Designing a minibinder against a DUF1492 protein

The target is a DUF1492 domain-containing protein, or possibly a single domain of it. The site is a long, mostly helical surface, where leucine, isoleucine and valine side chains lie among polar and charged ones.

Target sequence: MNTKTYLSQARYLDMRIKSKLQQVDSLNELATNCTSVLTGMPRNPSASTSRMADAICKIVDLQNEINRDIDTLVDLKKEIMGVVKAVANPEHQTLLEKRYLCFLSWEKIAVDMGYDLRYTHKLHIRALEECKVPASSEVDTKRH

The starting minibinder has 73 residues. Its second helix runs along the site, and its first helix meets the target alongside.

Starting sequence: DKLAEFARELARYLSRAVRIVRALRRSSPGNGNLAARFARSAVEFLFRRFRYVILTARFASKDDDEDDEERRR

Co-folded model of the target and the binder:
């Protein structure tokens, strides 16, 4: 796994967590509506109970997925923070923090640092060259 | 403000969670196990949700400091 891919893991996982959080919100709203709508004189209480139970099972499964993803994200950010803080050049360190810990877009980073986008990308390449990635990322032979 | 927004989200989620647990317990004795599973999952989820918000806020604080331009006038 190259340096960029290693550092990007937290950002991709954060995007996935945000997506799953939106799905949980939708499912909770649906499950709550099922209890409200169906208590308004349902003809078959067993069927309404089954639909509610199925929805709640999906909520439990998705919440457990999010819990694991958040635990992983916390560990990844800690690892990435260690790698980024070891970068001696303060300008390189700042760029890597903004991109890989704060999850800012390249456009926002360029504005924040006072550079154009082209120079920001050149600085990014140099910052990556200074990074020391963990050995498991450096040589990717069979890892199980 | 960000903390206040999170507090409102937390309150909304808790209100829904309580309603769901009560509905499951009223619907059938067999759903008591599912109600317990949901309640446990909801507690674990709230802790991680809080941790996630703190983690995100920790890294965002630098940008807030840079936006204070009133000091020039």
């Amino acid at each position: 796994m190259n340096t960029k891919t290693y550092l990007s893991q937290a950002r991709y996982l954060d995007m996935r967590i945000k997506s799953k959080l939106q799905q949980v919100d939708s499912l909770n709203e649906l499950a709550t509506n099922c209890t409200s709508v169906l208590t308004g004189m349902p003809r078959n209480p067993s069927a309404s109970t089954s639909r509610m139970a199925d929805a709640i099972c999906k909520i439990v499964d998705l919440q457990n997925e999010i819990n694991r993803d958040i635990d992983t994200l916390v560990d990844l950010k800690k690892e990435i923070m260690g790698v980024v803080k070891a970068v001696a050049n303060p300008e390189h360190q700042t760029l890597l923090e903004k991109r890989y810990l704060c999850f800012l877009s390249w456009e926002k980073i360029a504005v924040d640092m006072g550079y154009d986008l082209r120079y920001t990308h050149k600085l990014h390449i140099r910052a990556l060259e200074e990074c020391k990635v963990p050995a498991s990322s450096e040589v990717d032979t069979k890892r199980h | 403000d960000k903390l206040a927004e999170f507090a409102r989200e937390l309150a909304r989620y808790l209100s829904r969670a309580v309603r769901i647990v009560r509905a499951l317990r009223r619907s059938s004795p067999g759903n008591g196990n599912l109600a317990a599973r949901f309640a446990r999952s909801a507690v674990e989820f709230l802790f991680r949700r809080f941790r996630y918000v703190i983690l995100t806020a920790r890294f965002a604080s630098k940008d807030d400091d840079e936006d204070d331009e009133e000091r020039r006038r």

All structures here are computed, and every verdict on binding is a prediction from a modelled interface, with nothing measured. Each design is made from the best so far, called the template, and compared with it. Substitutions always refer to binder residues.

What does R16→E, a charge reversal in the first helix, do? Prediction: the design is far less likely to bind, by the model. The arginine rests against target N28, whereas the glutamate only grazes N28 and T32. Binder Y13 also loses target N28, and binder Y52 loses target L21. The target's acidic D25 and E29 are nearby, so a negative charge is probably unwelcome here.

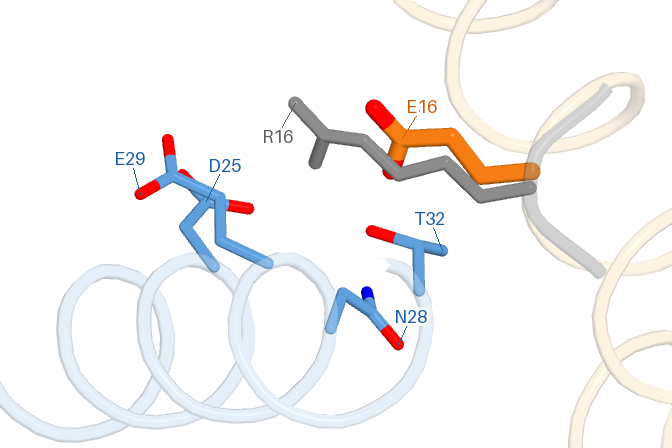
R16→E near target D25, N28, E29 and T32, with the old side chain gray, the new one orange and the target's residues blue. Only one of the repeated predictions is pictured each time, with dashes for its possible hydrogen bonds; the discussion ignores those that don't recur across predictions.

And R19→P, one turn along the same helix? Prediction: binding is reduced. The arginine brushes target T32 and the proline brushes T35, so little changes directly. Elsewhere, binder Y13, F45 and Y52 lose target N28, V24 and L21 respectively, though binder R48 settles against target D71. Proline lacks the backbone NH that a helix uses for hydrogen bonding, and it may distort this one.

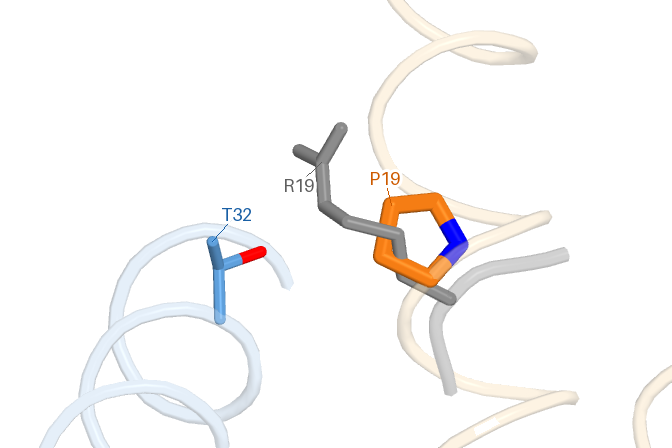
R19→P beside target T32.

How does E44→L, in the second helix, fare? Prediction: binding is greatly reduced. Both side chains make only glancing contact with target N67, and binder Y52 slips off target L21. These small shifts do not explain so large an effect.

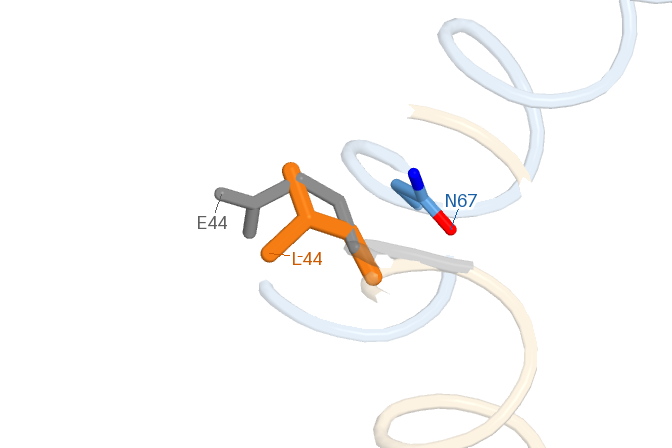
E44→L beside target N67.

What follows from F38→V + F45→S, both in the second helix? Prediction: by the model, this design is much less likely to bind. In the template, F38 lies against target I56, I59 and V60, and F45 against L21, V24, Q63 and I66. With the smaller side chains, the model cannot place the binder reliably. Losing so much hydrophobic surface is a plausible cause, but the two effects cannot be separated.

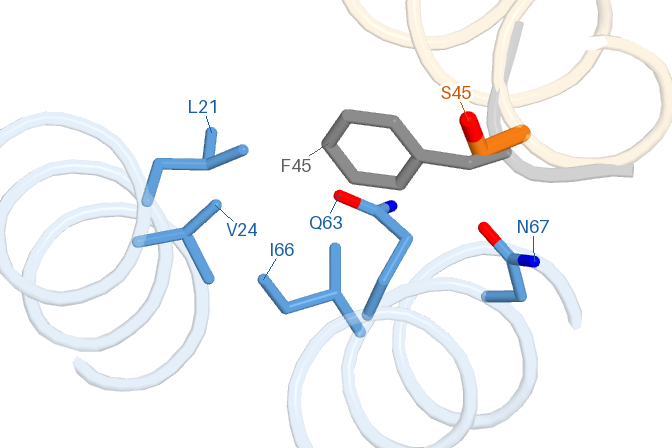
F45→S with target L21, V24, Q63, I66 and N67.

Does I20→L, a swap between isomers in the first helix, matter? Prediction: binding is improved. Isoleucine touches target I56, while leucine keeps that contact and reaches A31. Leucine branches farther from the backbone, which may fit this nonpolar patch better. The gain comes even though binder Y13 and Y52 lose target N28 and L21, so those losses are unlikely to explain the earlier setbacks by themselves. This design becomes the template.

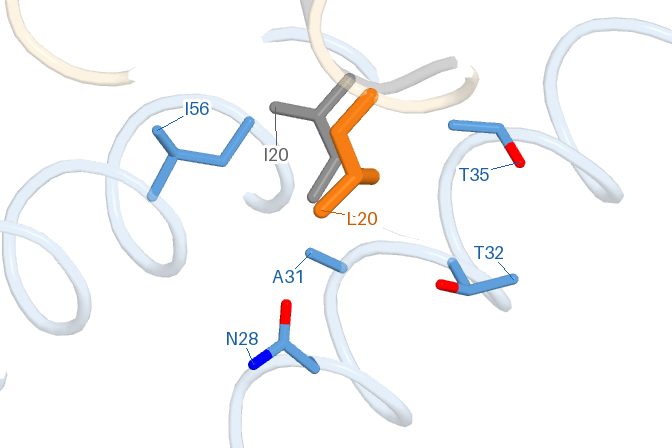
I20→L among target N28, A31, T32, T35 and I56.

What about R48→H, in the second helix? Prediction: binding is essentially unchanged. Histidine keeps the arginine's contacts with target N67 and I70, and replaces the salt bridge to D71 with a hydrogen bond. Binder R51 loses target V74. A polar partner for D71 seems to suffice without a full positive charge. The template keeps R48.

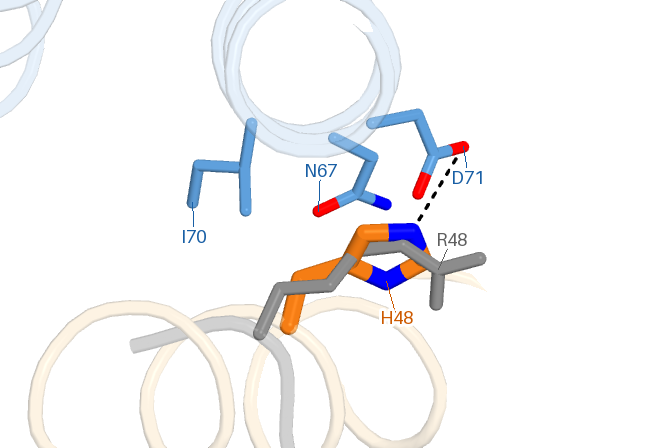
R48→H with target N67, I70 and D71.

Where does Y13→P + R49→T, one substitution in each contacting helix, lead? Prediction: the model finds this design less likely to bind. The tyrosine's hydrogen bond to target Q63 disappears, and proline makes no lasting contact. R49 lies along target L21, whereas the shorter threonine only skims L21 and I70. New contacts from binder R16 to target N28 and binder R48 to target D71 evidently do not compensate. Either substitution could be responsible, and proline may also strain the helix.

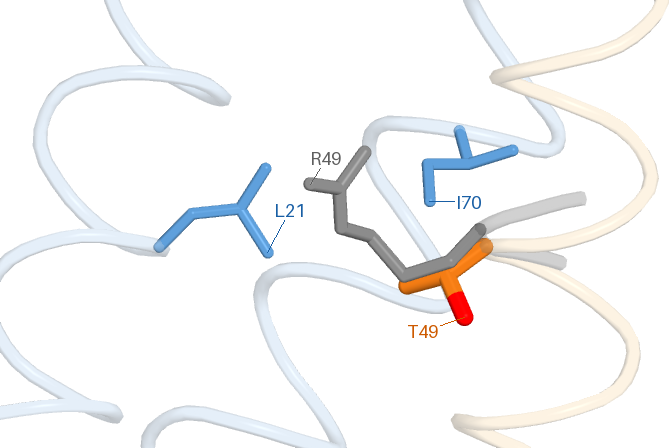
R49→T near target L21 and I70.

What happens with F45→R + L55→F, both in the second helix? Prediction: binding is sharply reduced. In the template, F45 sits against target L21, Q63 and I66, and L55 against V74 and K77. The new design has no dependable modelled placement. Putting a charge into the largely hydrophobic surroundings of position 45 is probably costly, though the added bulk at 55 may contribute.

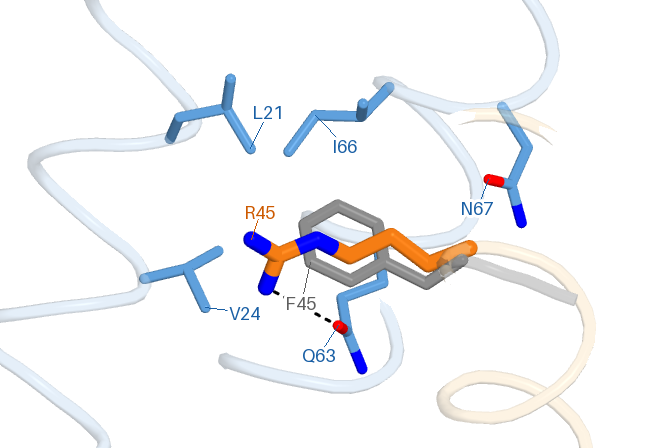
F45→R with target L21, V24, Q63, I66 and N67.

Suppose the design is R48→H + Y52→W, a turn apart? Prediction: binding is reduced. H48 again trades the salt bridge with target D71 for a hydrogen bond. Like the tyrosine, W52 hydrogen-bonds to target D14 and touches I17 and I70, but it gains K18 and L21 while giving up L73. Binder S41 loses its hydrogen bond to target N64, and binder R16 gains target N28. Since R48→H alone is neutral, the larger ring is the likelier cause, despite its wider reach.

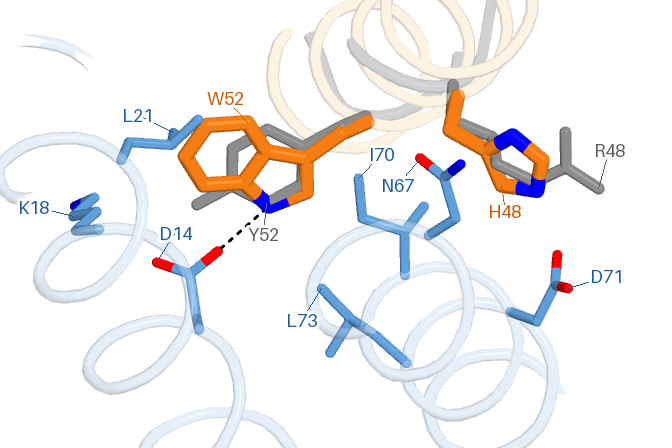
R48→H + Y52→W with target D14, K18, L21, N67, I70, D71 and L73.

How does L20→V + L55→F, smaller in the first helix and larger in the second, compare? Prediction: the design is less likely to bind, according to the model. Valine keeps target I56 but no longer reaches A31. F55 meets target V74 and K77 just as leucine does, and binder R48 adds contact with target D71. The result fits a preference for leucine at 20, although an effect of F55 cannot be excluded.

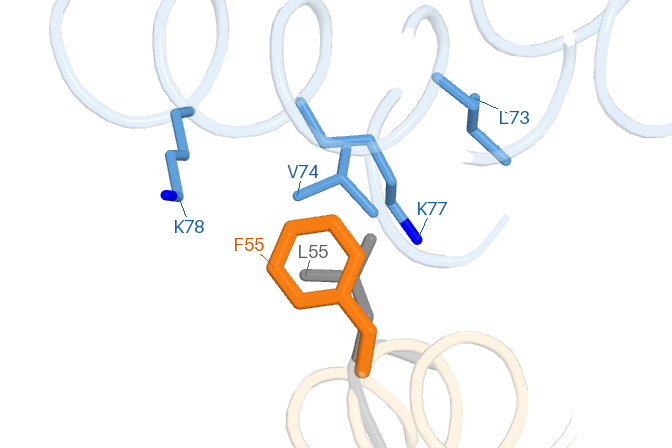
L55→F beside target L73, V74, K77 and K78.

What comes of E44→M + Y52→W in the second helix? Prediction: binding is greatly reduced. Methionine, like glutamate, hardly reaches target N67. W52 again gains target K18 and L21 at the expense of L73, and binder L20 loses target I56. Both designs with a hydrophobic residue at 44 fare very poorly, which hints that the glutamate matters in a way its contacts do not reveal. Here the tryptophan may share the blame.

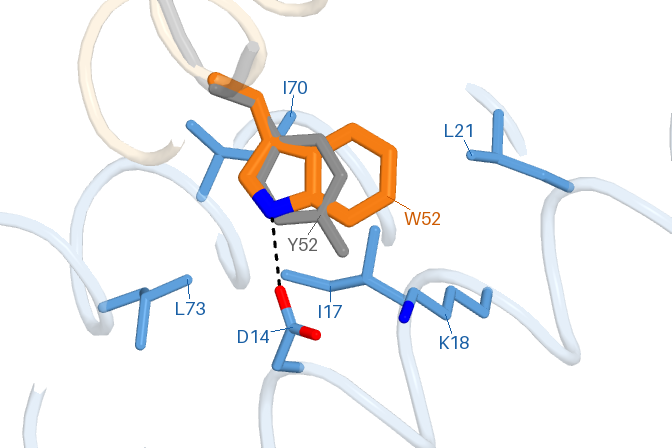
Y52→W with target D14, I17, K18, L21, I70 and L73.

What does R19→Q do in the first helix? Prediction: binding stays about the same. Both residues just brush target T32. Glutamine removes the charge but suits a helix, which suggests that the earlier trouble at 19 comes from proline itself. The template keeps R19.

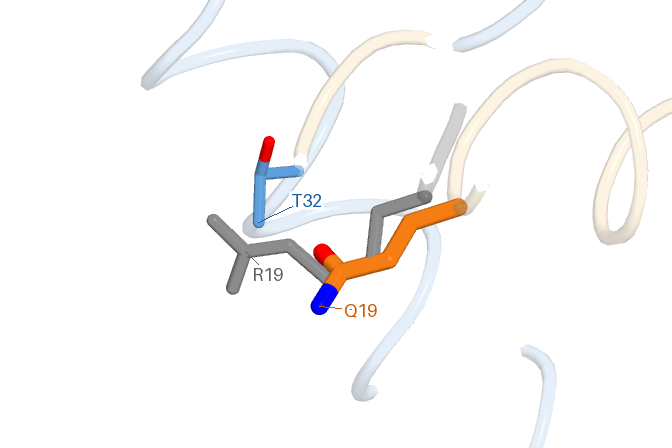
R19→Q beside target T32.

And A17→F + T56→H, a larger residue in each contacting helix? Prediction: this design is more likely to bind, by the model. Position 17 makes no stable target contact before or after. T56 only grazes target K77, whereas histidine hydrogen-bonds to D14 and leans on F103 in a target loop. Binder R16 also gains target E29, and binder Y52 regains target L21. A ring that can donate a hydrogen bond suits these acidic and aromatic neighbours, but F17 could be helping through the binder's own fold, so the credit stays with the pair. This design becomes the template.

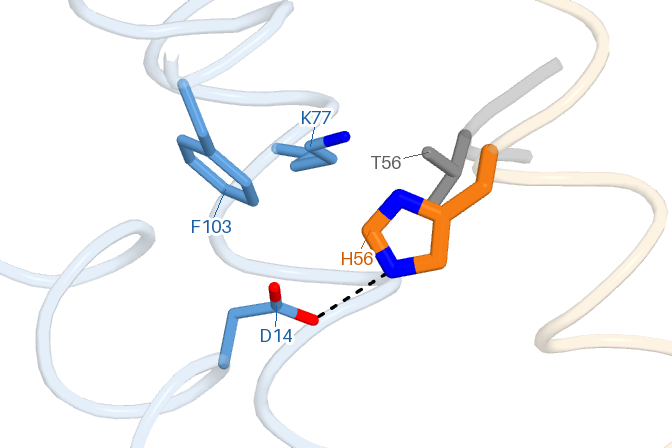
T56→H with target D14, K77 and F103.

What is the effect of V18→D, in the first helix? Prediction: binding is about unchanged. Neither residue holds a contact with the target, which probably explains why the new charge is tolerated. The template keeps V18.

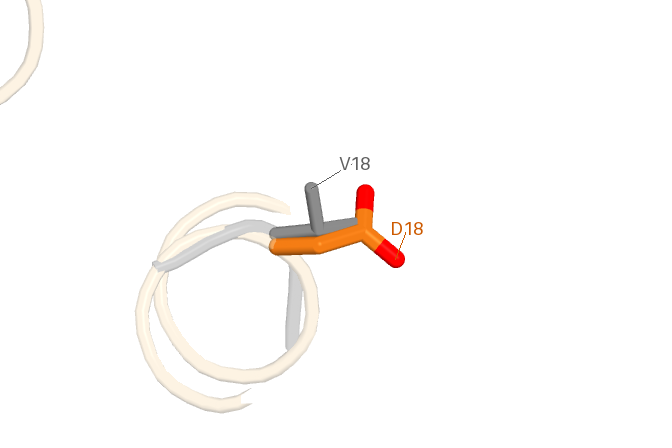
V18→D, with no target residue close enough to be drawn.

How does Y52→R + K62→R, in the second and third helices, fare? Prediction: the model rates it far less likely to bind. The template's Y52 hydrogen-bonds to target D14 and nestles among I17, L21, I70 and L73, while K62 has no steady partner on the target. No trustworthy placement emerges for the new design. Arginine could in principle pair with D14, but it seems a poor replacement for a ring among hydrophobic residues.

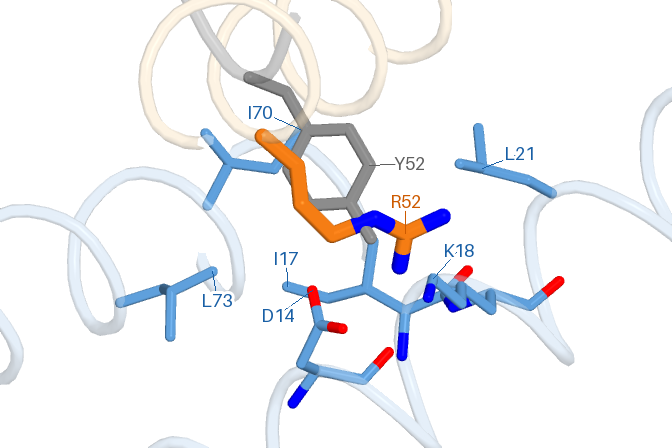
Y52→R, laid onto the template's pose, with target D14, I17, K18, L21, I70 and L73.

What about Y52→R + A60→R, the latter in a binder loop? Prediction: binding is greatly reduced. A60 makes no lasting target contact in the template, and again the model cannot settle on a placement. Y52→R is common to both designs, each time beside a substitution at a non-contacting position, so it is the likely cause.

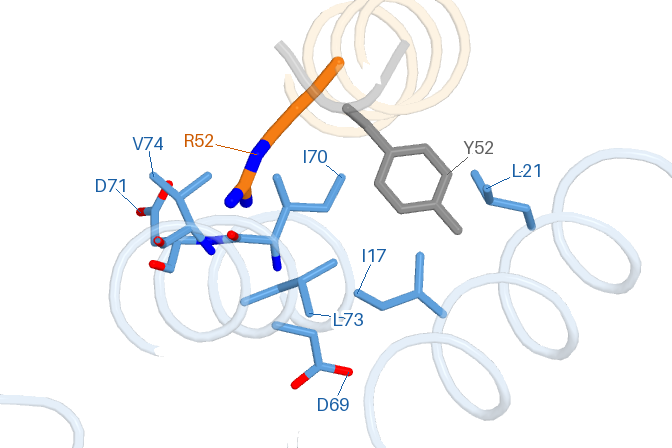
Y52→R, laid onto the template's pose, with target I17, L21, I70, L73 and V74.

Which design is best overall? It is the one carrying A17→F + I20→L + T56→H, which is far more likely to bind than the start, by the model, and has a confidently predicted interface.

Final sequence: DKLAEFARELARYLSRFVRLVRALRRSSPGNGNLAARFARSAVEFLFRRFRYVILHARFASKDDDEDDEERRR

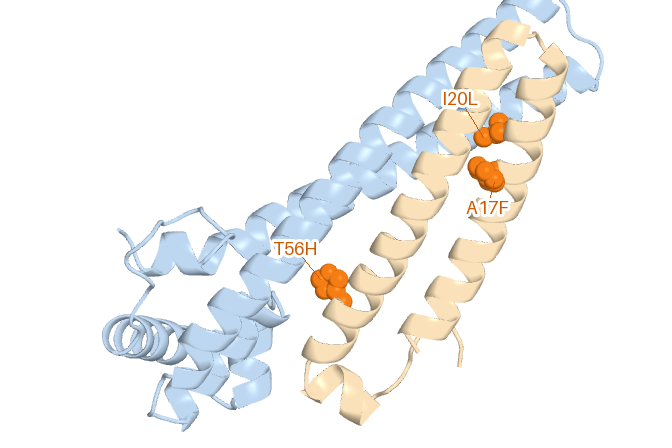
The final complex, with the target pale blue, the binder pale orange and the side chains that differ from the start as orange spheres.

So what does this target want from a binder? The predictions favor a hydrophobic stripe along the binder's second helix, with F38 against target I56 and V60, F45 against L21 and I66, and L55 against L73 and V74. Binder L34 and F59 extend the stripe, though neither is varied here. At binder position 52 they favor tyrosine, which combines a hydrogen bond to target D14 with a ring among nonpolar neighbours. In the first helix they favor leucine at 20, reaching target A31, M52 and I56.

Around this core, the predictions favor polar partners for the target's acids. Binder R16 forms a salt bridge with target D25 in the final model, arginine or histidine at binder position 48 serves target D71, and binder H56, introduced together with F17, meets target D14 and F103. Binder positions 18 and 19 tolerate aspartate and glutamine respectively. The predictions argue against a negative charge at 16, proline in the first helix, hydrophobic replacements for E44, and arginine or tryptophan at 52. On the evidence of paired substitutions, they also discourage shrinking the phenylalanines at 38 and 45 or placing a charge at 45.